# A nanobody against a phage tail assembly protein

This site on a phage tail assembly protein mixes greasy side chains with acidic ones along a helix, with loops alongside. A binder has to cover the hydrophobic surface without leaving a carboxylate stripped of water and short of a partner.

Target sequence: MEFKTKSGKKVVFKDVSIDEKDMLLDSTEYTYKEDGKTIDSLVMANSTITKWIRTGLDGDTSDEFLKTLSMGDRTDIFLALQEYILVGEEKASK

Starting nanobody: DVQLQASGGGSVQAGGSLRLSCVASQNISNAYLMGWYRQVPGSQRERVALILGNISSNAGSVEGRFTISRDNAKNSIYLQMNNLKPEDSAVYYCRALVGGVYWGQGTQVTVSS

Predicted structure:
């Protein structure tokens, strides 16, 4: 899927494998409330954002390319990847 | 099951403002990924804004005009819509990822020039 950030940077989202999706979810830190089932907080480190971007993009994911992305670009890509990987493909019903 | 109820739509003149609300029936205070979407009849539903924790992003078409926010105490997410344009007219839907994907019922926004 093609995606363009607010600044006009163009990237392509790849269809990640089940193993890649599991690895991304496992690397995302969060804590549970006292019920053991409700997410209490979500800790989001820059390295986690970078991991999602490198895994979720097709084509160039080199350090040289990533240096061209502002923090706003990285946030746009990261959130759109979250939706694409976790939500968007579910609606295709086959 | 989580039920989402969207409200706050209506008719306004171009340049006006609206605030959409989406109230959950239960337990979304720490929902993972939440968002607002909109759809014009005959078109695909389009992403308007996403929020994950304290990180948010808007679609380019609403840049600088719309702001997504959340209020965990009220089990709610909001879309503040400023400087509305006729092309913003659509049915607006909220969505939450809380162990599963849940959609609210739409709320109509109509912007007249």
């Amino acid at each position: 899927m093609e995606f363009k950030t607010k600044s006009g940077k163009k990237v392509v989202f790849k269809d990640v494998s089940i193993d890649e999706k599991d690895m991304l979810l496992d690397s995302t830190e969060y804590t549970y409330k006292e019920d053991g089932k409700t997410i209490d907080s979500l800790v989001m480190a820059n390295s986690t954002i970078t991991k999602w971007i490198r895994t979720g993009l097709d084509g160039d994911t080199s350090d040289e390319f990533l240096k061209t992305l502002s923090m706003g670009d990285r946030t746009d890509i990261f959130l759109a990847l979250q939706e694409y990987i976790l939500v968007g493909e579910e609606k295709a019903s086959k | 099951d989580v039920q989402l109820q969207a409200s706050g739509g209506g008719s306004v003149q171009a340049g006006g403002s609206l605030r959409l609300s989406c109230v959950a029936s239960q337990n979304i205070s720490n929902a993972y990924l939440m968002g607002w979407y909109r759809q014009v009849p005959g078109s695909q539903r389009e992403r308007v804004a996403l929020i994950l924790g304290n990180i948010s992003s808007n679609a380019g078409s609403v840049e600088g005009r719309f702001t997504i926010s959340r209020d965990n105490a009220k089990n709610s997410i909001y879309l503040q819509m400023n400087n509305l344009k006729p092309e913003d007219s659509a049915v607006y839907y909220c969505r939450a990822l809380v162990g599963g994907v849940y959609w609210g019922q739409g709320t109509q926004v109509t912007v007249s020039s």

All structures and binding changes here come from computation, not experiment. Residues are numbered sequentially along each chain, without an antibody numbering scheme.

At the start, the nanobody's CDR2 gathers L50, L52 and I55 around target L79, while its S57 hydrogen-bonds to target D76. Binder Y37, R47 and R95 offer polar partners to target E83, and CDR3 reaches target L86 and V87. Mutations are always in the binder, and each variant is compared with its parent, the best design so far.

## CDR3 and the CDR1 edge

L97I/V101E is predicted to be beneficial. Binder L97 rests on target L86, whereas isoleucine also reaches E83 and V87. The glutamate at 101 only grazes target V87 and K91, and binder Y32 loses its hold on target Q82 and L86. The broader packing at 97 plausibly outweighs these losses, and both mutations carry forward.

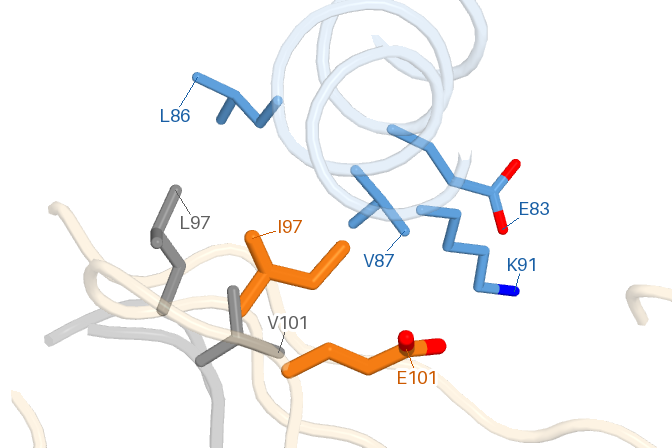
L97I/V101E, with old side chains in gray, new ones in orange, and target E83, L86, V87 and K91 in blue. Dashes in these pictures mark polar contacts in a single prediction; only those that persist from model to model count as bonds in the text.

N30R/L33T/L52I/G99Q is computed to be highly unfavorable. No reliable pose emerges, leaving only the parent's contacts to reason from. There, binder L33 lies against target Q82 and E83, and binder L52 against target L42, M44, F78, L79 and Q82, so beta-branched replacements may disturb the central packing.

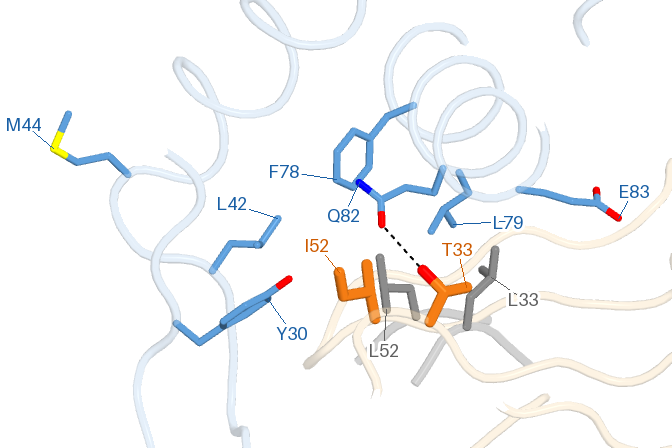
L52I and L33T beside target L42, M44, F78, L79, Q82 and E83.

N30V/A31G is predicted to be neutral. Valine still sits against target D40 and S41 but cannot keep the asparagine's hydrogen bond to the D40 backbone, and glycine gives up most of alanine's contact with target Y30 and L42. A new salt bridge from binder E63 to target K6 may compensate. The parent stays.

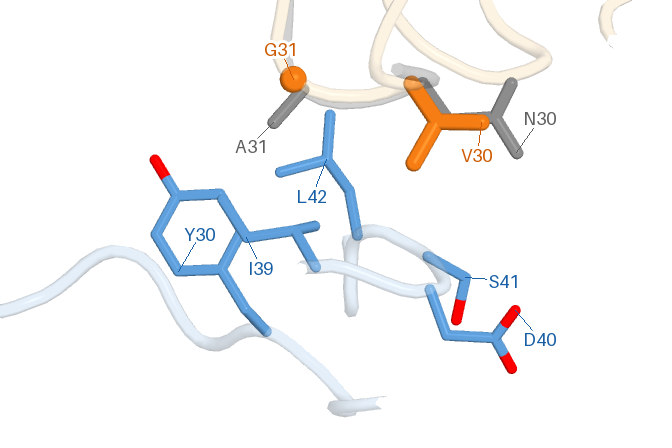
N30V/A31G near target Y30, D40, S41 and L42.

## CDR2 and the helix face

L50I/N58T/R95I/G100N is expected to hurt badly, and the complex cannot be placed with confidence. R95I removes a salt bridge to target E83, while L50I reshapes a contact with target L79. Depriving the acid of a counter-charge is a likely cost, though the mutations cannot be separated.

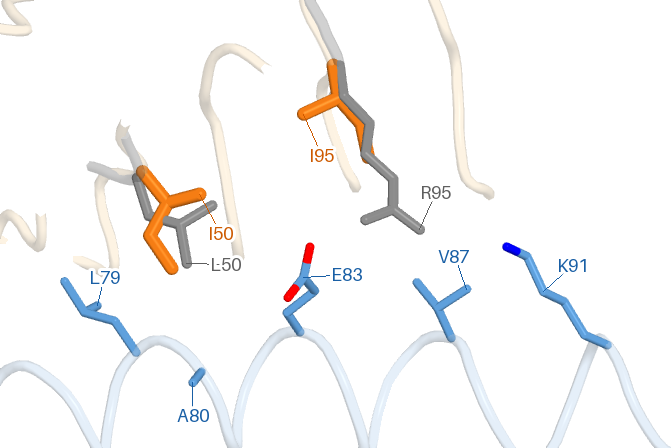
R95I and L50I laid onto the parent's pose, near target L79 and E83.

S29F/N30V/I55L/N58V is predicted to bind better. Leucine at 55 keeps target M44, F78 and L79 while letting go of T75, and the backbone at 58 now hydrogen-bonds to target K6. Binder V30 lies against target I39 and S41, and F29 finds no lasting partner. The CDR2 changes seem the likelier source of the gain, but all four pass into the new parent together.

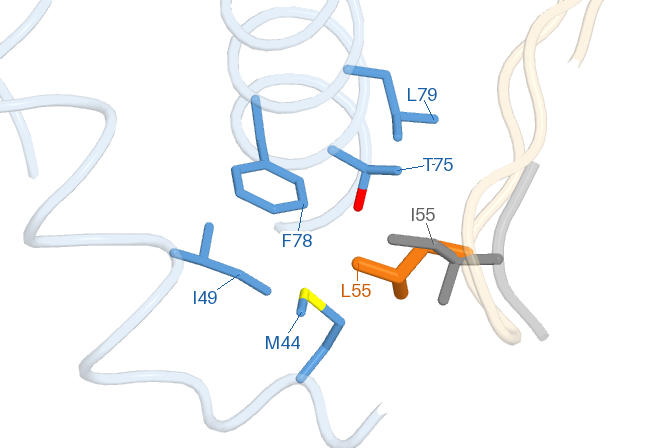
I55L among target M44, I49, T75, F78 and L79.

L50V/S57E is predicted to be strongly deleterious, with no dependable pose. Valine shortens the side chain that meets target L79. Glutamate replaces the serine hydrogen-bonded to target D76, presumably setting one acid against another.

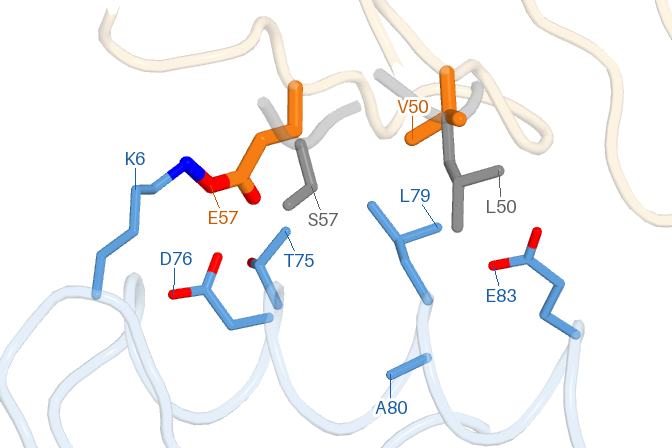
S57E and L50V with target K6, D76 and L79.

For L50K/L55W/S56R/R95K, the computed result is very unfavorable, and the binding mode is uncertain. Lysine at 50 would bring a charge against target L79, and tryptophan may be too large for leucine's place by target M44 and F78. R95K keeps the charge facing target E83 but loses arginine's forked hydrogen-bonding group.

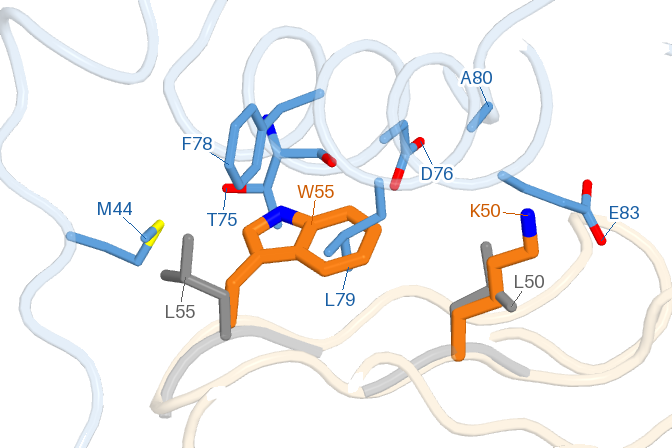
L55W and L50K superposed on the parent's pose, with target M44, F78 and L79.

## The hydrophobic patches and their rims

A31M/I97Y is expected to hurt. Tyrosine touches only target L86, where isoleucine spans E83, L86 and V87, and methionine loses alanine's contact with target Y30. Binder F29 gains target I39, and binder Y32 gains target L25 and T28, apparently without repaying the loss.

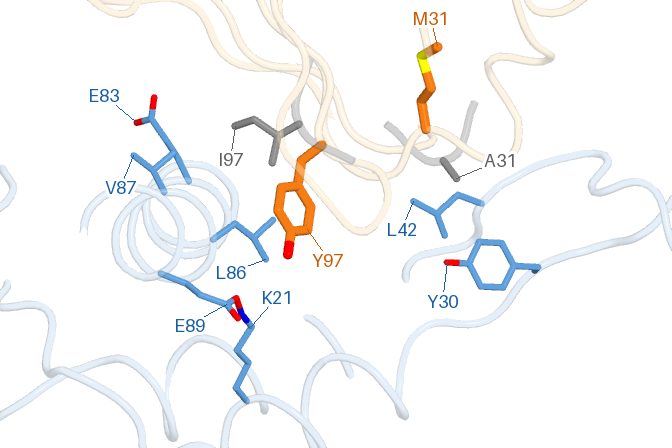
I97Y and A31M with target Y30, E83, L86 and V87.

L52F/E101T is predicted to bind about as well as the parent, which is retained. Phenylalanine keeps target L42, F78 and Q82 and trades L79 for M44, suggesting room for a ring here. Hydrogen bonds appear from binder T101 to target E90 and from binder S57 to target K6, but such bonds often earn little where water competes.

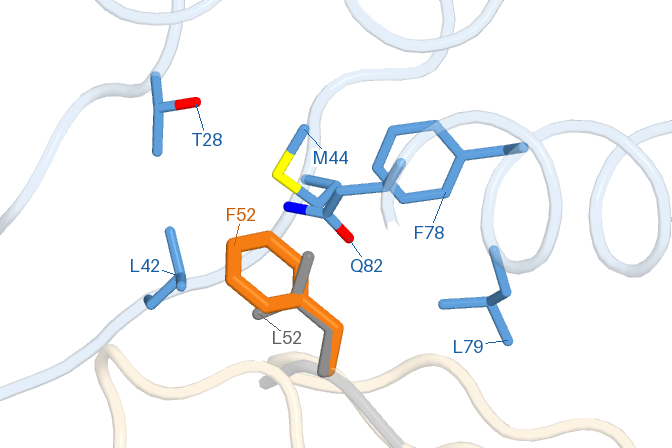
L52F among target L42, M44, F78, L79 and Q82.

L55I/I97K is computed to be strongly unfavorable and yields no trustworthy complex. It restores the earlier isoleucine by target M44 and F78 and puts a charge where binder I97 covers target L86 and V87. Lysine probably suits that greasy patch poorly.

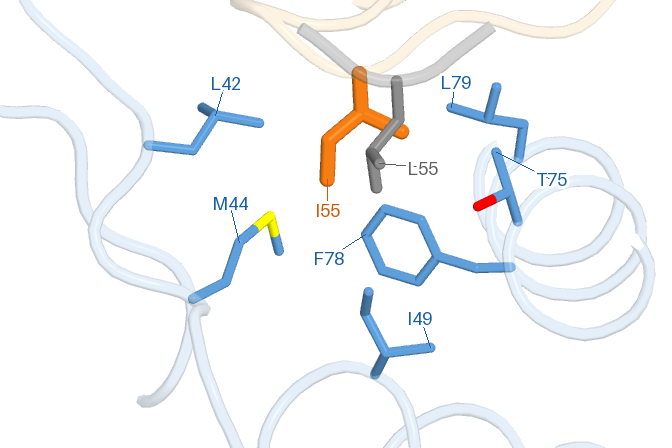
L55I beside target M44, I49, F78 and L79.

I97S/E101Y is predicted to bind far worse. Serine retains only target V87, losing E83 and L86. Tyrosine lies along target V87, G88 and E90 and hydrogen-bonds to the backbone of V87 and G88. Extra contacts at the rim seem a poor substitute for hydrophobic cover at 97.

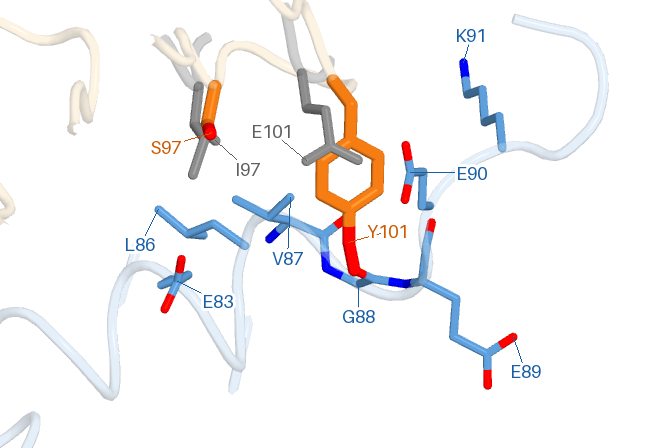
E101Y and I97S with target E83, L86, V87, G88 and E90.

L33F/S57I is expected to hurt severely. There is no convincing pose to inspect, but isoleucine cannot supply serine's hydrogen bond to target D76, and phenylalanine may crowd target Q82 and E83.

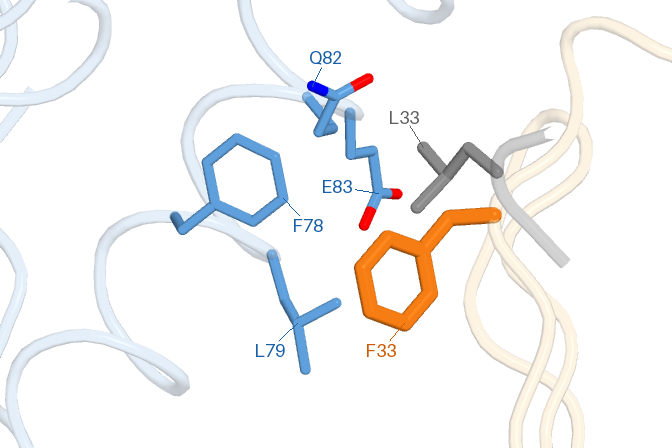
L33F facing target F78, L79, Q82 and E83.

L33A/L50R/S57K/I97F is predicted to be highly deleterious, again without a settled pose. It trims the side chain on target Q82 and E83, brings a charge to target L79, replaces the serine at target D76 and adds bulk by target L86. Any attraction between the new lysine and D76 is evidently insufficient.

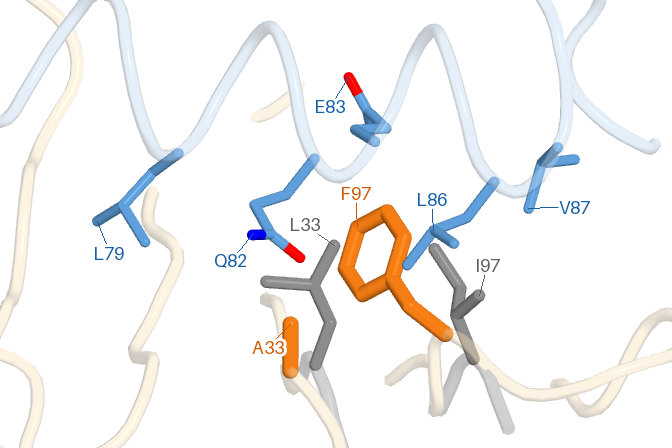
I97F and L33A placed on the parent's pose, with target Q82, E83, L86 and V87.

L55I/V58Y is computed to be unfavorable. Isoleucine holds target F78 and L79 but loses M44, while the backbone bond from 58 to target K6 survives the change of side chain. This points to a preference for leucine's shape at 55, although the tyrosine may carry its own cost.

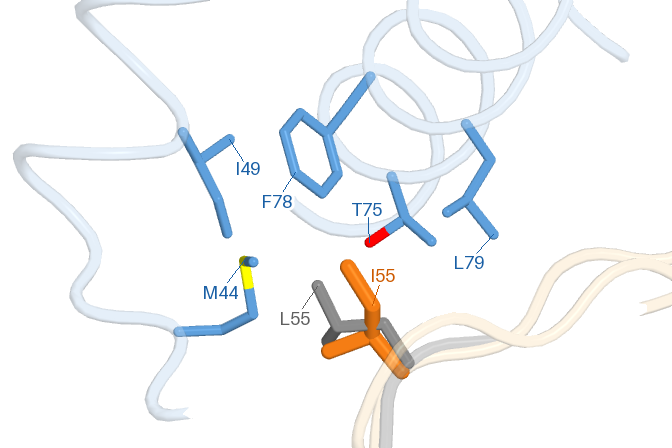
L55I against target M44, T75, F78 and L79.

## CDR1 and the target loops

A31G/M34S is predicted to bind far better. Alanine's packing on target Y30 gives way to a hydrogen bond from the glycine backbone. Binder Y32 gains target I39, binder L33 gains target L86, and binder N54 pairs backbone to backbone with target L42.

Neither residue at 34 makes steady contact with the target, so any effect there is probably indirect. Since A31G is neutral alongside N30V in an earlier parent, glycine alone cannot take the credit; the pair may let CDR1 settle differently. This variant becomes the parent.

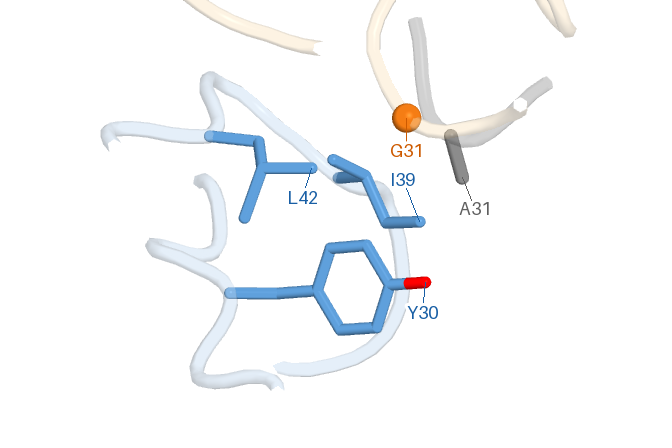
A31G beside target Y30, I39 and L42.

G31M/Y32M is predicted to be strongly deleterious. Methionine at 31 touches target Y30 and I39, but the backbone hydrogen bond goes, as does the contact between binder 32 and target I39. Binder N54 also loses its backbone pairing with target L42 and its contact with V43. Despite a new bond from binder N72 to the target D40 backbone, the loops appear to fit less closely.

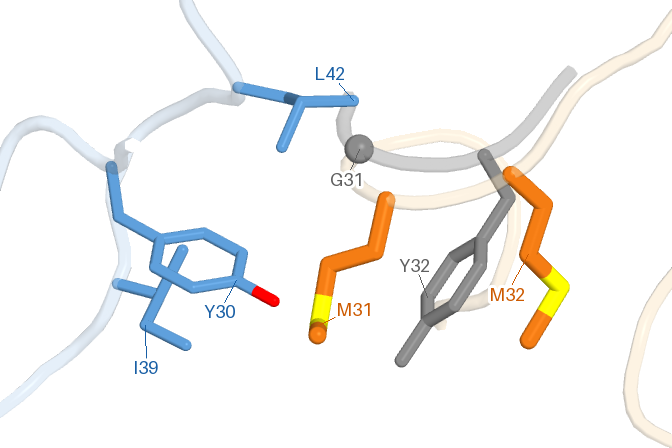
G31M/Y32M with target Y30, I39 and L42.

G31Y/L55V is expected to hurt greatly. Tyrosine meets target I39, but binder Y32 loses that contact and the backbone bond to target Y30 disappears. Valine at 55 exchanges target I49 for T75, and binder L52 shifts from target L79 to M44. Bulk at 31 and shorter reach at 55 may both contribute.

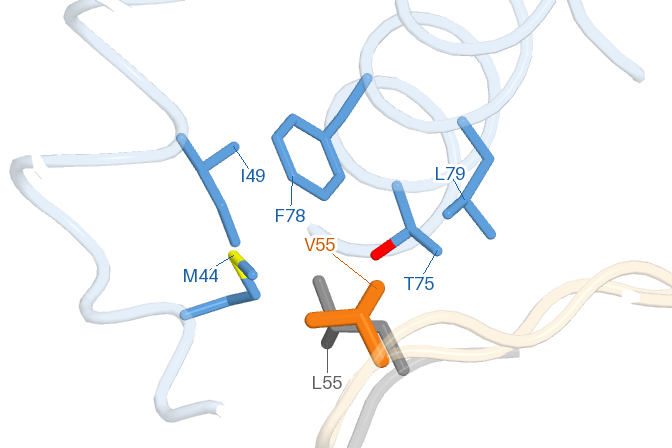
L55V among target M44, I49, T75, F78 and L79.

## The whole interface

The best design carries S29F/N30V/A31G/M34S/I55L/N58V/L97I/V101E. It is predicted to bind far better than the starting nanobody, with a confidently modelled interface.

Final sequence: DVQLQASGGGSVQAGGSLRLSCVASQNIFVGYLSGWYRQVPGSQRERVALILGNLSSVAGSVEGRFTISRDNAKNSIYLQMNNLKPEDSAVYYCRAIVGGEYWGQGTQVTVSS

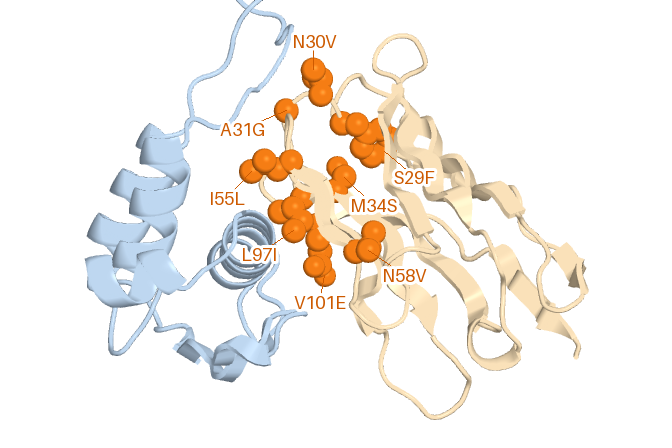
The final complex, with the target in pale blue, the binder in pale orange and side chains that differ from the start as orange spheres.

The predictions favor a fitted hydrophobic center with partners for the target's acids, though each positional preference is inferred from combined mutations. On the binder, that means leucines at 50 and 55 and leucine or phenylalanine at 52 over target M44, F78 and L79, with leucine at 33 and isoleucine at 97 covering the helix from Q82 to V87. Binder Y37, R47 and R95 should stay around target E83, and a small hydrogen-bonding serine at 57 beside target D76.

At the target loops, the favored arrangement is binder glycine at 31 with tyrosine at 32 and serine at 34, accompanied by backbone hydrogen bonds to target Y30 and L42. Binder positions 30 and 101 look more forgiving. The predictions disfavor bulk at 31, charge at 50 or 97, a small polar or aromatic residue at 97, and the loss of a partner for either target acid.